The target is Copper(I)-binding protein.

Target sequence: MIHRRILLGALPLLPVAAQAHHHQGQVQPVQHQHGATSLGPLRVEAPWTRAALEGRQGAGFMTIRNTGTVADRLVSATSPVAGRVELHTHLRDGDVMRMRPVEDIPVPAGGSATLQPGGLHLMFMGLNRTLVAGETVPVTLRFAAAGEVTVQLRVQAAGARGHGH

Starting binder sequence: MSEIEKLMEKFKKENEIPDDVAYAILAFALAFLKKTGSIEKAIELLRKEAEKIKKIDPTLHFFAKKFAKYLEEQQ

Backbone model:
Amino acid sequence: MIHRRILLGALPLLPVAAQAHHHQGQVQPVQHQHGATSLGPLRVEAPWTRAALEGRQGAGFMTIRNTGTVADRLVSATSPVAGRVELHTHLRDGDVMRMRPVEDIPVPAGGSATLQPGGLHLMFMGLNRTLVAGETVPVTLRFAAAGEVTVQLRVQAAGARGHGH
Amino acid sequence: MSEIEKLMEKFKKENEIPDDVAYAILAFALAFLKKTGSIEKAIELLRKEAEKIKKIDPTLHFFAKKFAKYLEEQQ
């Protein structure tokens, strides 16, 4: 079975996957392309944040694309600019917007997750500095399958051509 | 706490605005006030900023315009 031996040539990947009980040895190299950051099959695109005040809350946004065949989940995030980063969604109740924490954000196989105003977002709790337009903010994202990646959120510049133009 | 910060806390409560939205608007308003030294100019710049962000952040656009009007009414 010649194609079986090709599959046997992939056996090192299977033992590494079996040792995923440790999880640390399976992290894919980080790659940057056209303002996107890659982590294995995941691409984090257009990461940005609003202006925000020291001591207050802020929000982070991005699109997470999954080019792979296995579904993933964003399970947590951290940033040196905040005491805590939470995963949230907005719920619309008439003219009122409410925030609700979520435990994770699914990223479907072959699909994407969009974190955007009025929907899913990162919530920065206890900012230790003011976020000013033109700066970048590092955020480390942890995915259940793909591992960890650090992305740079661009603080939205006033009067720019909008996001990613 | 500055006067504009007190006004934002009242405005936020009255309009049930999420903290991240309210404090982004306040950040812009404080920056414009610092830059211009004039609440009237800061209000004008806040309105202009609100229009520029409409496509990418319609929630912030809506409440920033409301806050600009609220500030103007307090003058």

All structures and effects described here are computer predictions, and none has been confirmed by experiment.

Q: Is the D19→Y, D20→V variant predicted to bind more strongly than the starting binder, our first working design?

A: No, it is predicted to be much weaker. In binder helix 2, D19 rests against target Q57, while D20 forms a salt bridge with target R50 and touches G58, A59 and M123. The variant has no reliable placement on the target. Valine cannot pair with arginine's charge, a plausible cause, though the tyrosine may also contribute.

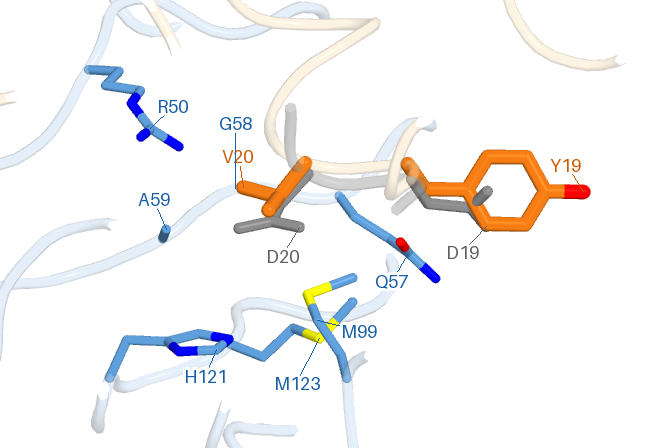
D19→Y and D20→V near target R50, Q57 and G58, with old side chains gray, new ones orange and target residues blue. Here and below, any dashes link polar atoms that lie close in one sampled model; the discussion ignores those that don't recur across predictions.

Q: If the binder carried D20→Y and L26→M, would its predicted binding get stronger?

A: No, predicted binding would weaken sharply, leaving the pose uncertain. Tyrosine puts a bulky, neutral ring where D20 pairs with target R50. Methionine, also in helix 2, keeps the greasy character of L26, which lies against target L53, so the lost charge is the likelier culprit.

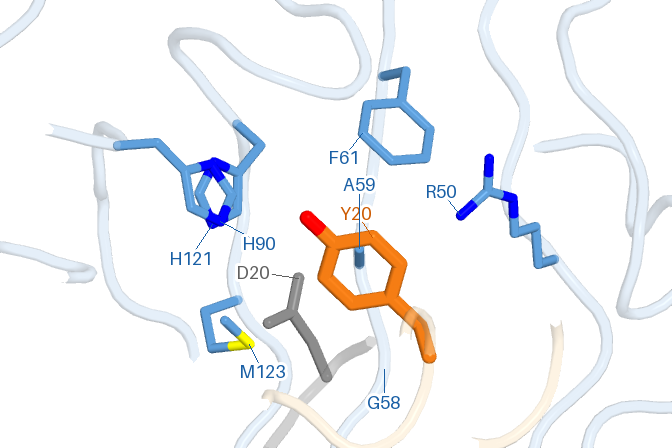
D20→Y beside target R50, G58 and A59.

Q: Would you keep the E9→K, T59→E, F63→Y variant or drop it?

A: Drop it; predicted binding suffers badly, and no dependable pose emerges. E9, in binder helix 1, forms a salt bridge with target R56, which lysine would tend to repel. In helix 4, T59 only grazes target M97 and G118, and F63 has no lasting contact. The charge reversal is a suspect, but this step does not isolate it.

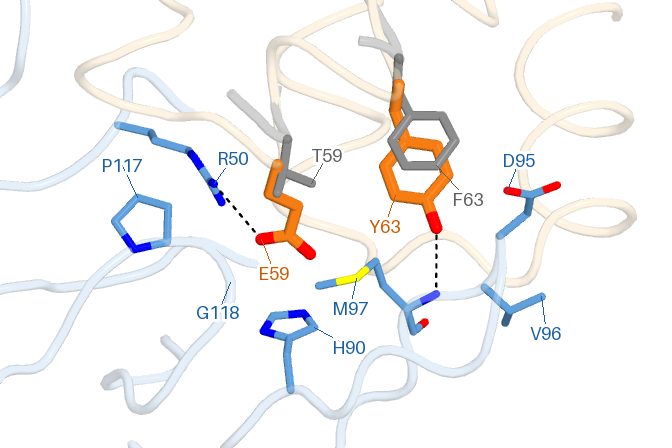
T59→E and F63→Y near target R50, H90, M97 and G118.

Q: Is the D20→M, V21→W, Y23→W variant a stronger predicted binder than the working design?

A: No, it is predicted to be far weaker, with no trustworthy pose. These helix 2 mutations remove the acid facing target R50, add a large ring where V21 just brushes that arginine, and replace the tyrosine that hydrogen-bonds to target R56. Lost polar contacts and crowding could both matter.

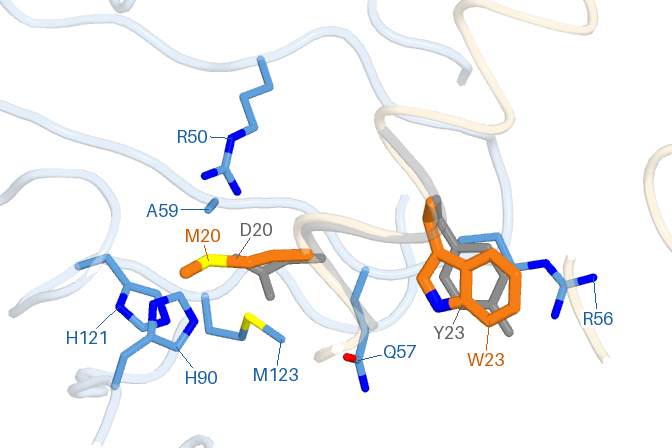
D20→M and Y23→W, overlaid on the earlier pose, near target R50, R56 and A59.

Q: If the binder carried L60→G, would its predicted binding get stronger?

A: No, predicted binding would weaken instead, and the placement becomes unclear. L60, in helix 4, makes only glancing contact with target R50, which hardly explains the loss. Glycine removes the side chain and favors helices poorly, so it may loosen the binder's own fold.

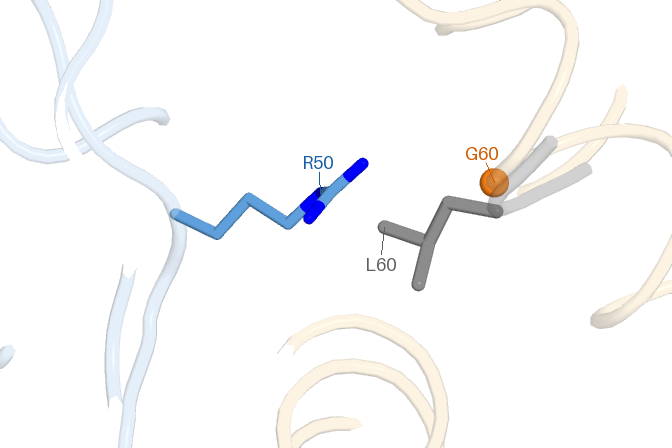
L60→G beside target R50.

Q: Would you keep or drop the variant with A27→I, F28→L and F63→Y?

A: Keep it; predicted binding improves, and this becomes the working design. The binder shifts on the target. In helix 2, A27 had touched target A51, A52 and L53, and F28 had touched A51. Now I27 and L28 meet target A158, with L28 also reaching G159, small residues that let aliphatic side chains approach closely. In helix 4, Y63 gains a hydrogen bond to the backbone of target M97.

Elsewhere, binder D19 gains a salt bridge with target R56, Y23 loses its hydrogen bond to that arginine, and K12 comes near its like charge. Binder D20 leaves target A59 and M123. With so much moving, no single mutation earns the credit.

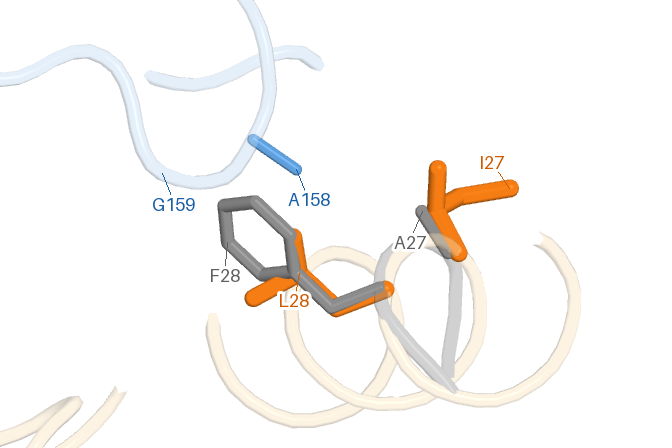
A27→I and F28→L near target A158 and G159, with the old binder overlaid on the new pose.

Q: Is the E9→M, D57→K, F62→M variant predicted to outbind the working design?

A: No, its predicted binding is much weaker, and its position is unresolved. Binder E9 loses the charge that pairs with target R56. D57, in the loop before helix 4, forms a salt bridge with target R50 and touches P117, so lysine there probably turns attraction into repulsion. Methionine also removes the F62 ring from target R92, D95 and M97.

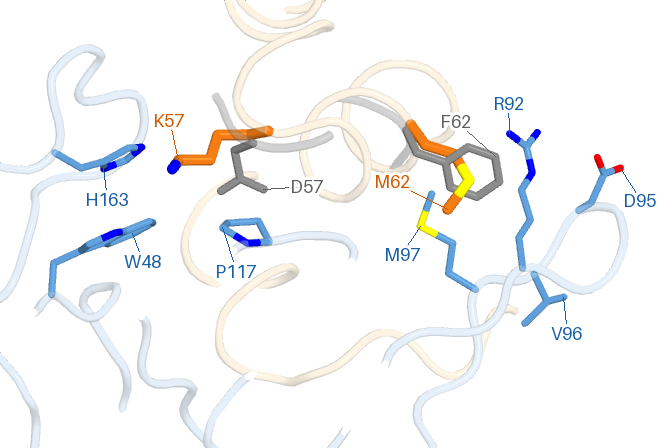
D57→K and F62→M, overlaid on the earlier pose, near target R92, D95, M97 and P117.

Q: If the binder carried F62→W, would its predicted binding get stronger?

A: Yes, it is predicted to get stronger, and W62 joins the working design. F62, in helix 4, lies against target R92, D95 and M97, whereas tryptophan here only skims D95. A broad ring can suit arginine and methionine side chains, but these contacts do not explain the gain.

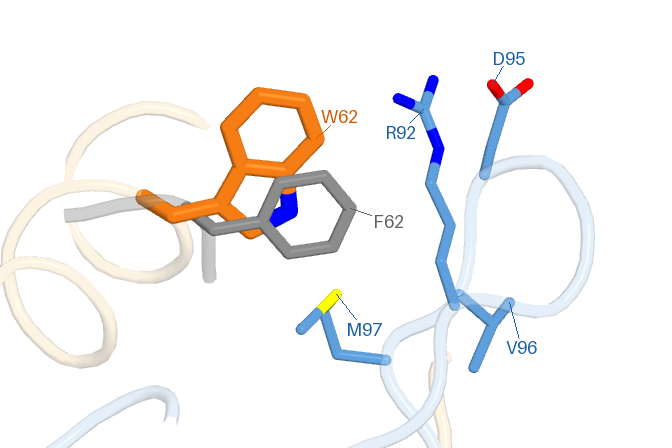
F62→W beside target R92, D95 and M97.

Q: Would you keep the E16→R, Y23→E variant or drop it?

A: Drop it; predicted binding falls steeply, with no settled pose. Binder E16, in the loop before helix 2, has no persistent contact in the working design. Y23 now covers target A51, A52 and L53. Glutamate is a poor match for that nonpolar patch, which may explain the loss, although the added arginine could play a part.

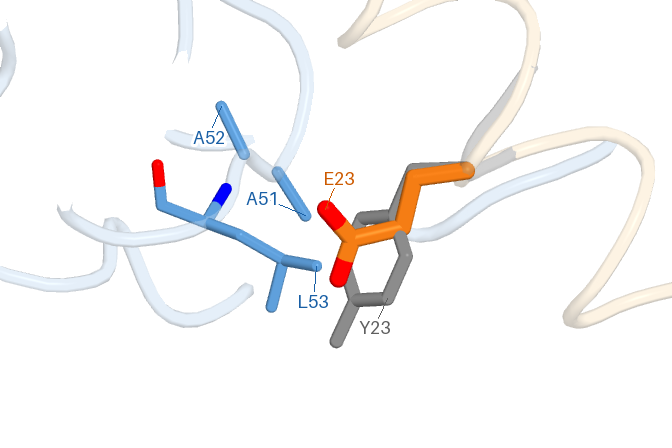
Y23→E, overlaid on the earlier pose, near target A51, A52 and L53.

Q: Is the I17→V, T59→E variant a stronger predicted binder than the working design?

A: Yes, it is predicted to be stronger, and both mutations carry forward. Binder position 17, in a loop, makes no regular target contact with either side chain. In helix 4, T59 hydrogen-bonds to the backbone of target G118; E59 instead forms a salt bridge with target R50, hydrogen-bonds to H90 and touches P117. Binder D19 loses its salt bridge with target R56.

Another acid at target R50 is an appealing explanation, but it is not isolated, and T59→E also belonged to the much weaker variant of step 3.

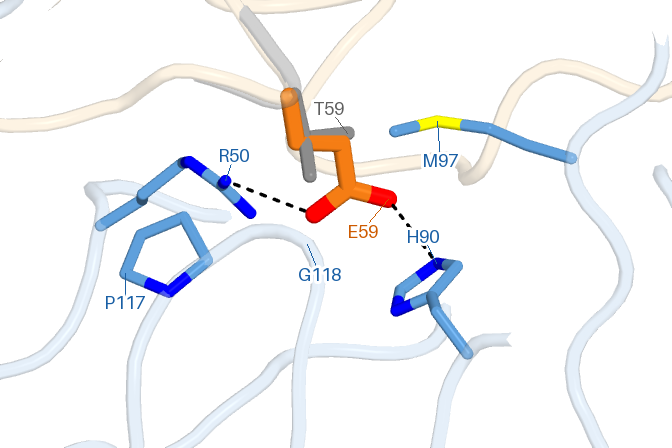
T59→E near target R50, H90, P117 and G118, with the old binder overlaid on the new pose.

Q: If the binder carried I27→V, L60→S and Y63→L, would its predicted binding get stronger?

A: No, predicted binding would weaken greatly, and the pose is left in doubt. Binder I27, L60 and Y63 only lightly touch target A158, R50 and M97, respectively, so direct contacts explain little. Shrinking all three may disturb the packing that holds helices 2 and 4 in place.

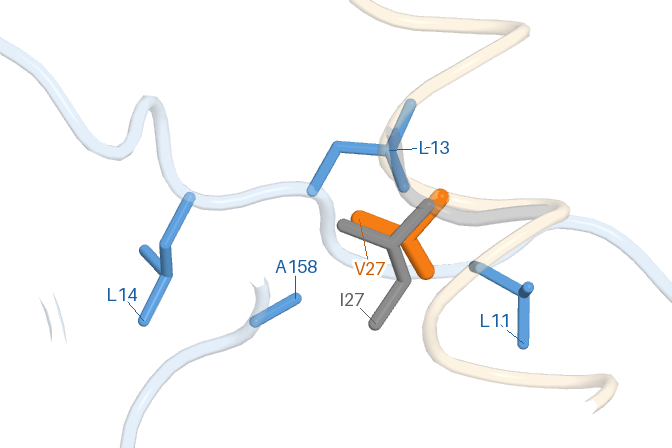
I27→V, overlaid on the earlier pose, near target L11, L13 and A158.

Q: Would you keep or drop the variant with A24→Y and I27→E?

A: Drop it; predicted binding suffers heavily, with no convincing placement. Both helix 2 residues just brush target A158. Tyrosine may be too large for alanine's space, and glutamate brings a charge that target A158 cannot balance.

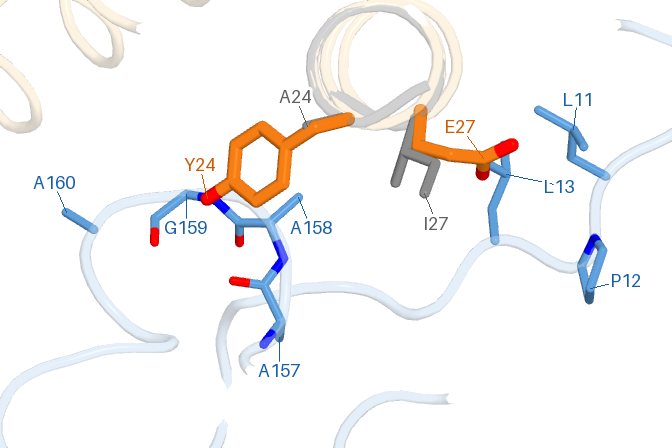
A24→Y and I27→E, overlaid on the earlier pose, near target A157, A158 and G159.

Q: Is the W62→F variant predicted to bind more strongly than the working design?

A: No, it is predicted to be weaker. By now, binder W62 rests against target R92, D95 and M97, and phenylalanine retains only R92 and M97. The pose shifts, and binder D19 regains its salt bridge with target R56. Together with step 8, this suggests that the larger ring is preferred when nothing else changes.

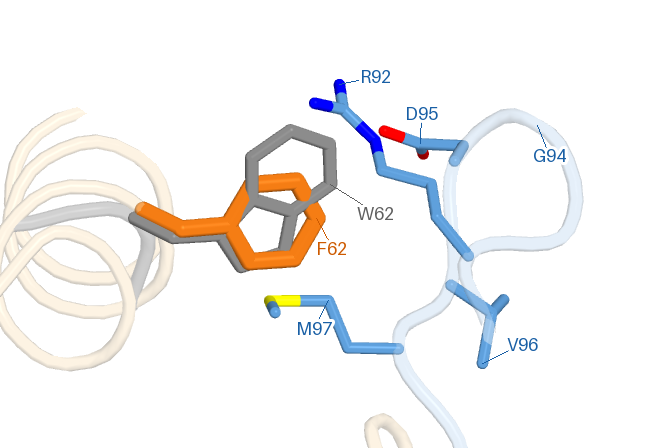
W62→F beside target R92, D95 and M97.

Q: If the binder carried both I56→K and W62→F, would its predicted binding get stronger?

A: No, predicted binding would stay about the same, so the working design stands. In helix 3, K56 touches target H163 as I56 does, and binder K52 gains contact with target A160. This time F62 keeps target R92, D95 and M97. Lysine seems to offset the cost of the smaller ring, so tryptophan's advantage appears to depend on its surroundings.

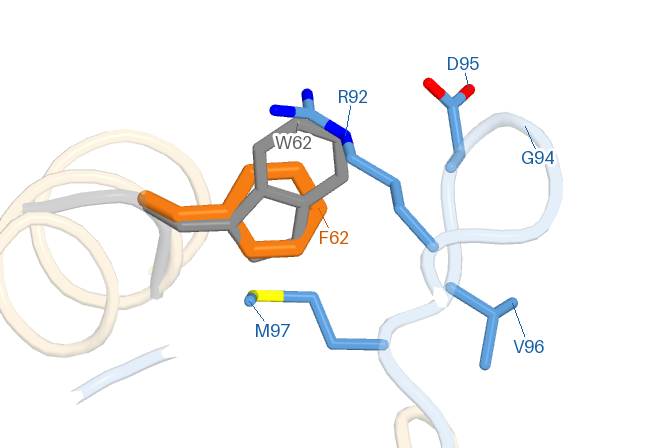
W62→F near target R92, G94, D95 and M97.

Q: Would you keep the A31→K variant or drop it?

A: Drop it; predicted binding suffers. Neither side chain at this helix 2 position holds a contact with the target, yet the pose shifts and binder I56 meets target R161. The effect is presumably indirect, perhaps because the long, charged lysine disturbs the binder's own packing.

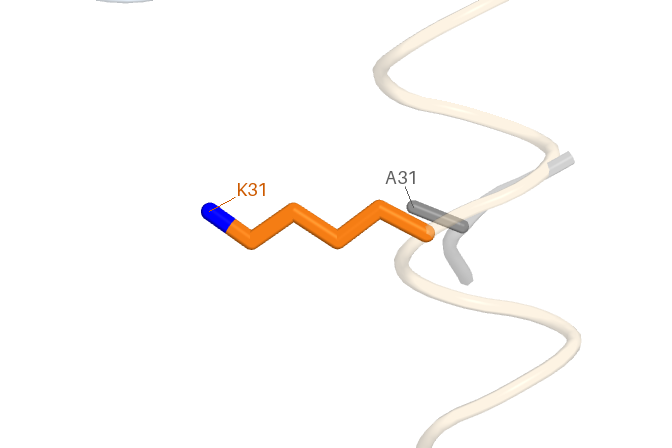
A31→K, with no target residue close enough to be drawn.

Q: Is the E5→Y, D19→E, D20→E variant a stronger predicted binder than the working design?

A: No, it is predicted to be far weaker and cannot be placed reliably. Binder E5, in helix 1, has no stable target contact. D19 lies against target R56 and Q57, hydrogen-bonding to the Q57 backbone, while D20 pairs with target R50 and touches G58. Glutamate preserves the charge but adds a carbon, so reach may matter here, though the tyrosine's role is unknown.

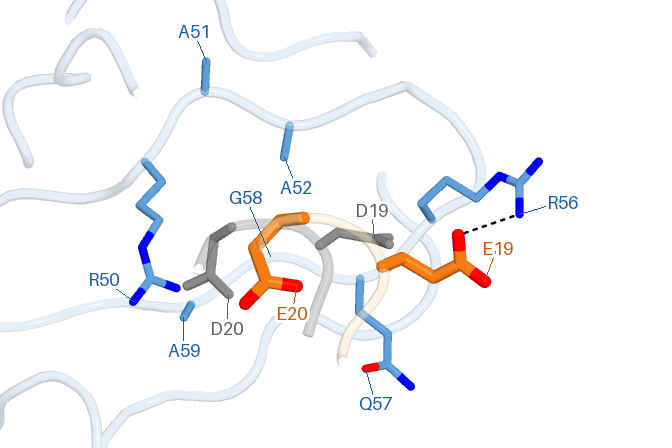
D19→E and D20→E near target R50, R56, Q57 and G58.

Q: If the binder carried E16→D and Y63→K, would its predicted binding get stronger?

A: No, predicted binding would weaken considerably. Loop position 16 has no consistent target contact either way, and K63 loses tyrosine's light touch on target M97. The pose shifts: binder D19 pairs with target R56, but W62 leaves target D95 and M97. The ring at 63 may help position its neighbor in helix 4.

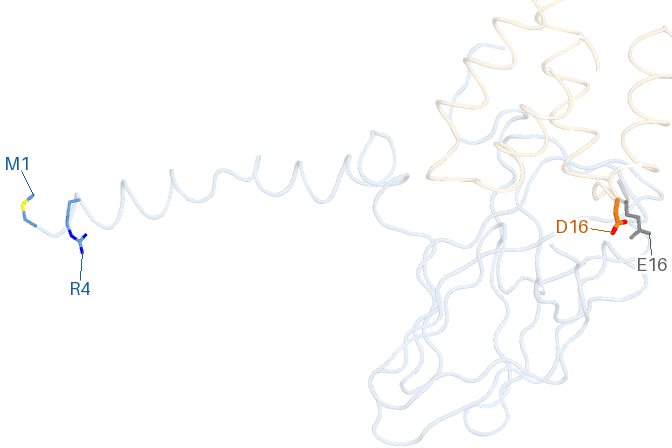
E16→D near target M1 and R4.

Q: Would you keep or drop the variant with I53→V, E59→T and Y63→F?

A: Either way; predicted binding barely changes, and the working design stays as it is. In helix 3, I53 touches target A160 and H163, whereas V53 touches G159 and A160; binder K52 also reaches A160. T59 gives up glutamate's salt bridge with target R50 but touches H90 and hydrogen-bonds to the G118 backbone. F63 settles against target M97. These contacts may compensate, and neither E59 nor the Y63 hydroxyl seems indispensable.

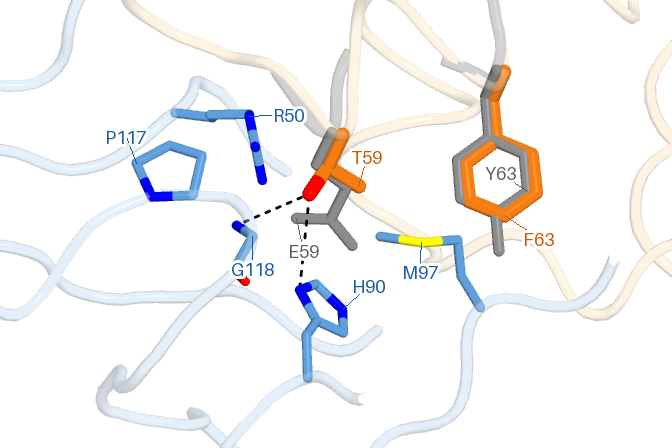
E59→T and Y63→F near target R50, H90, M97 and G118.

Q: Is the M1→I, P18→L variant predicted to outbind the working design?

A: No, its predicted binding is much weaker. Binder position 1 forms no lasting target contact in either version. P18, just before helix 2, touches target M99, and leucine reaches M123 as well. The pose shifts, and binder D19 pairs with target R56. The added contacts do not explain the loss; proline's rigidity may help orient the helix.

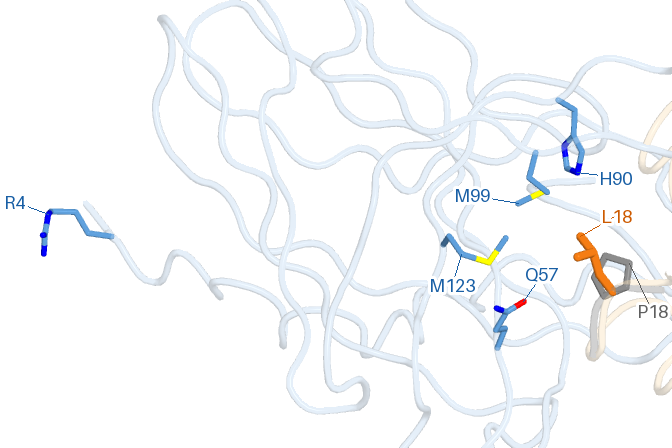
P18→L near target Q57, M99 and M123.

Q: Which design comes out best overall?

A: The working design from step 10, carrying I17→V, A27→I, F28→L, T59→E, F62→W and F63→Y. It is predicted to bind far better than the starting binder, and its interface is modelled with confidence.

Final sequence: MSEIEKLMEKFKKENEVPDDVAYAILILALAFLKKTGSIEKAIELLRKEAEKIKKIDPELHWYAKKFAKYLEEQQ

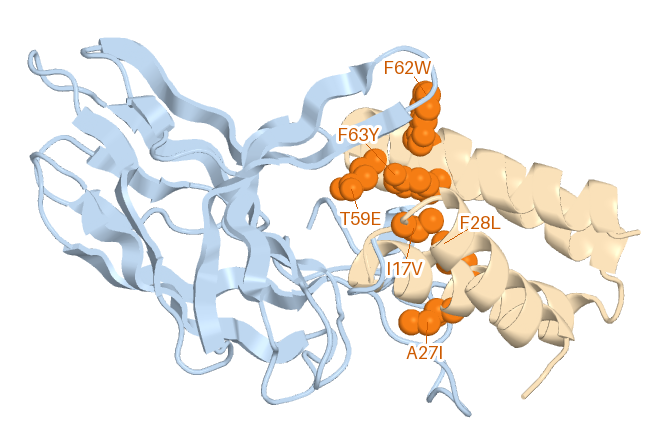
The whole final complex, with the target pale blue, the binder pale orange and side chains that differ from the start as orange spheres.

Q: What does this target want from a binder?

A: The predictions favor acids around target R50, supplied by binder D20, D57 and E59, with D19 alongside target R56 and Q57. Every variant replacing D20 or D57 fares much worse, though each carries other mutations too. Position 59 is more tolerant and accepts threonine in a suitable setting.

Nonpolar contacts complete the favored interface: binder Y23 over target A51, A52 and L53, P18 against target M99, L28 at target A158 and G159, and I53 at target A160 and H163. Target R92, D95 and M97 favor an aromatic residue at binder position 62, preferably tryptophan, with another ring beside it at 63.

The predictions discourage positive charges facing the target's arginines, acids at binder positions 23 and 27, and lengthening both D19 and D20. They also count against glycine at 60 and lysine at 31, positions that matter despite having little or no contact with the target.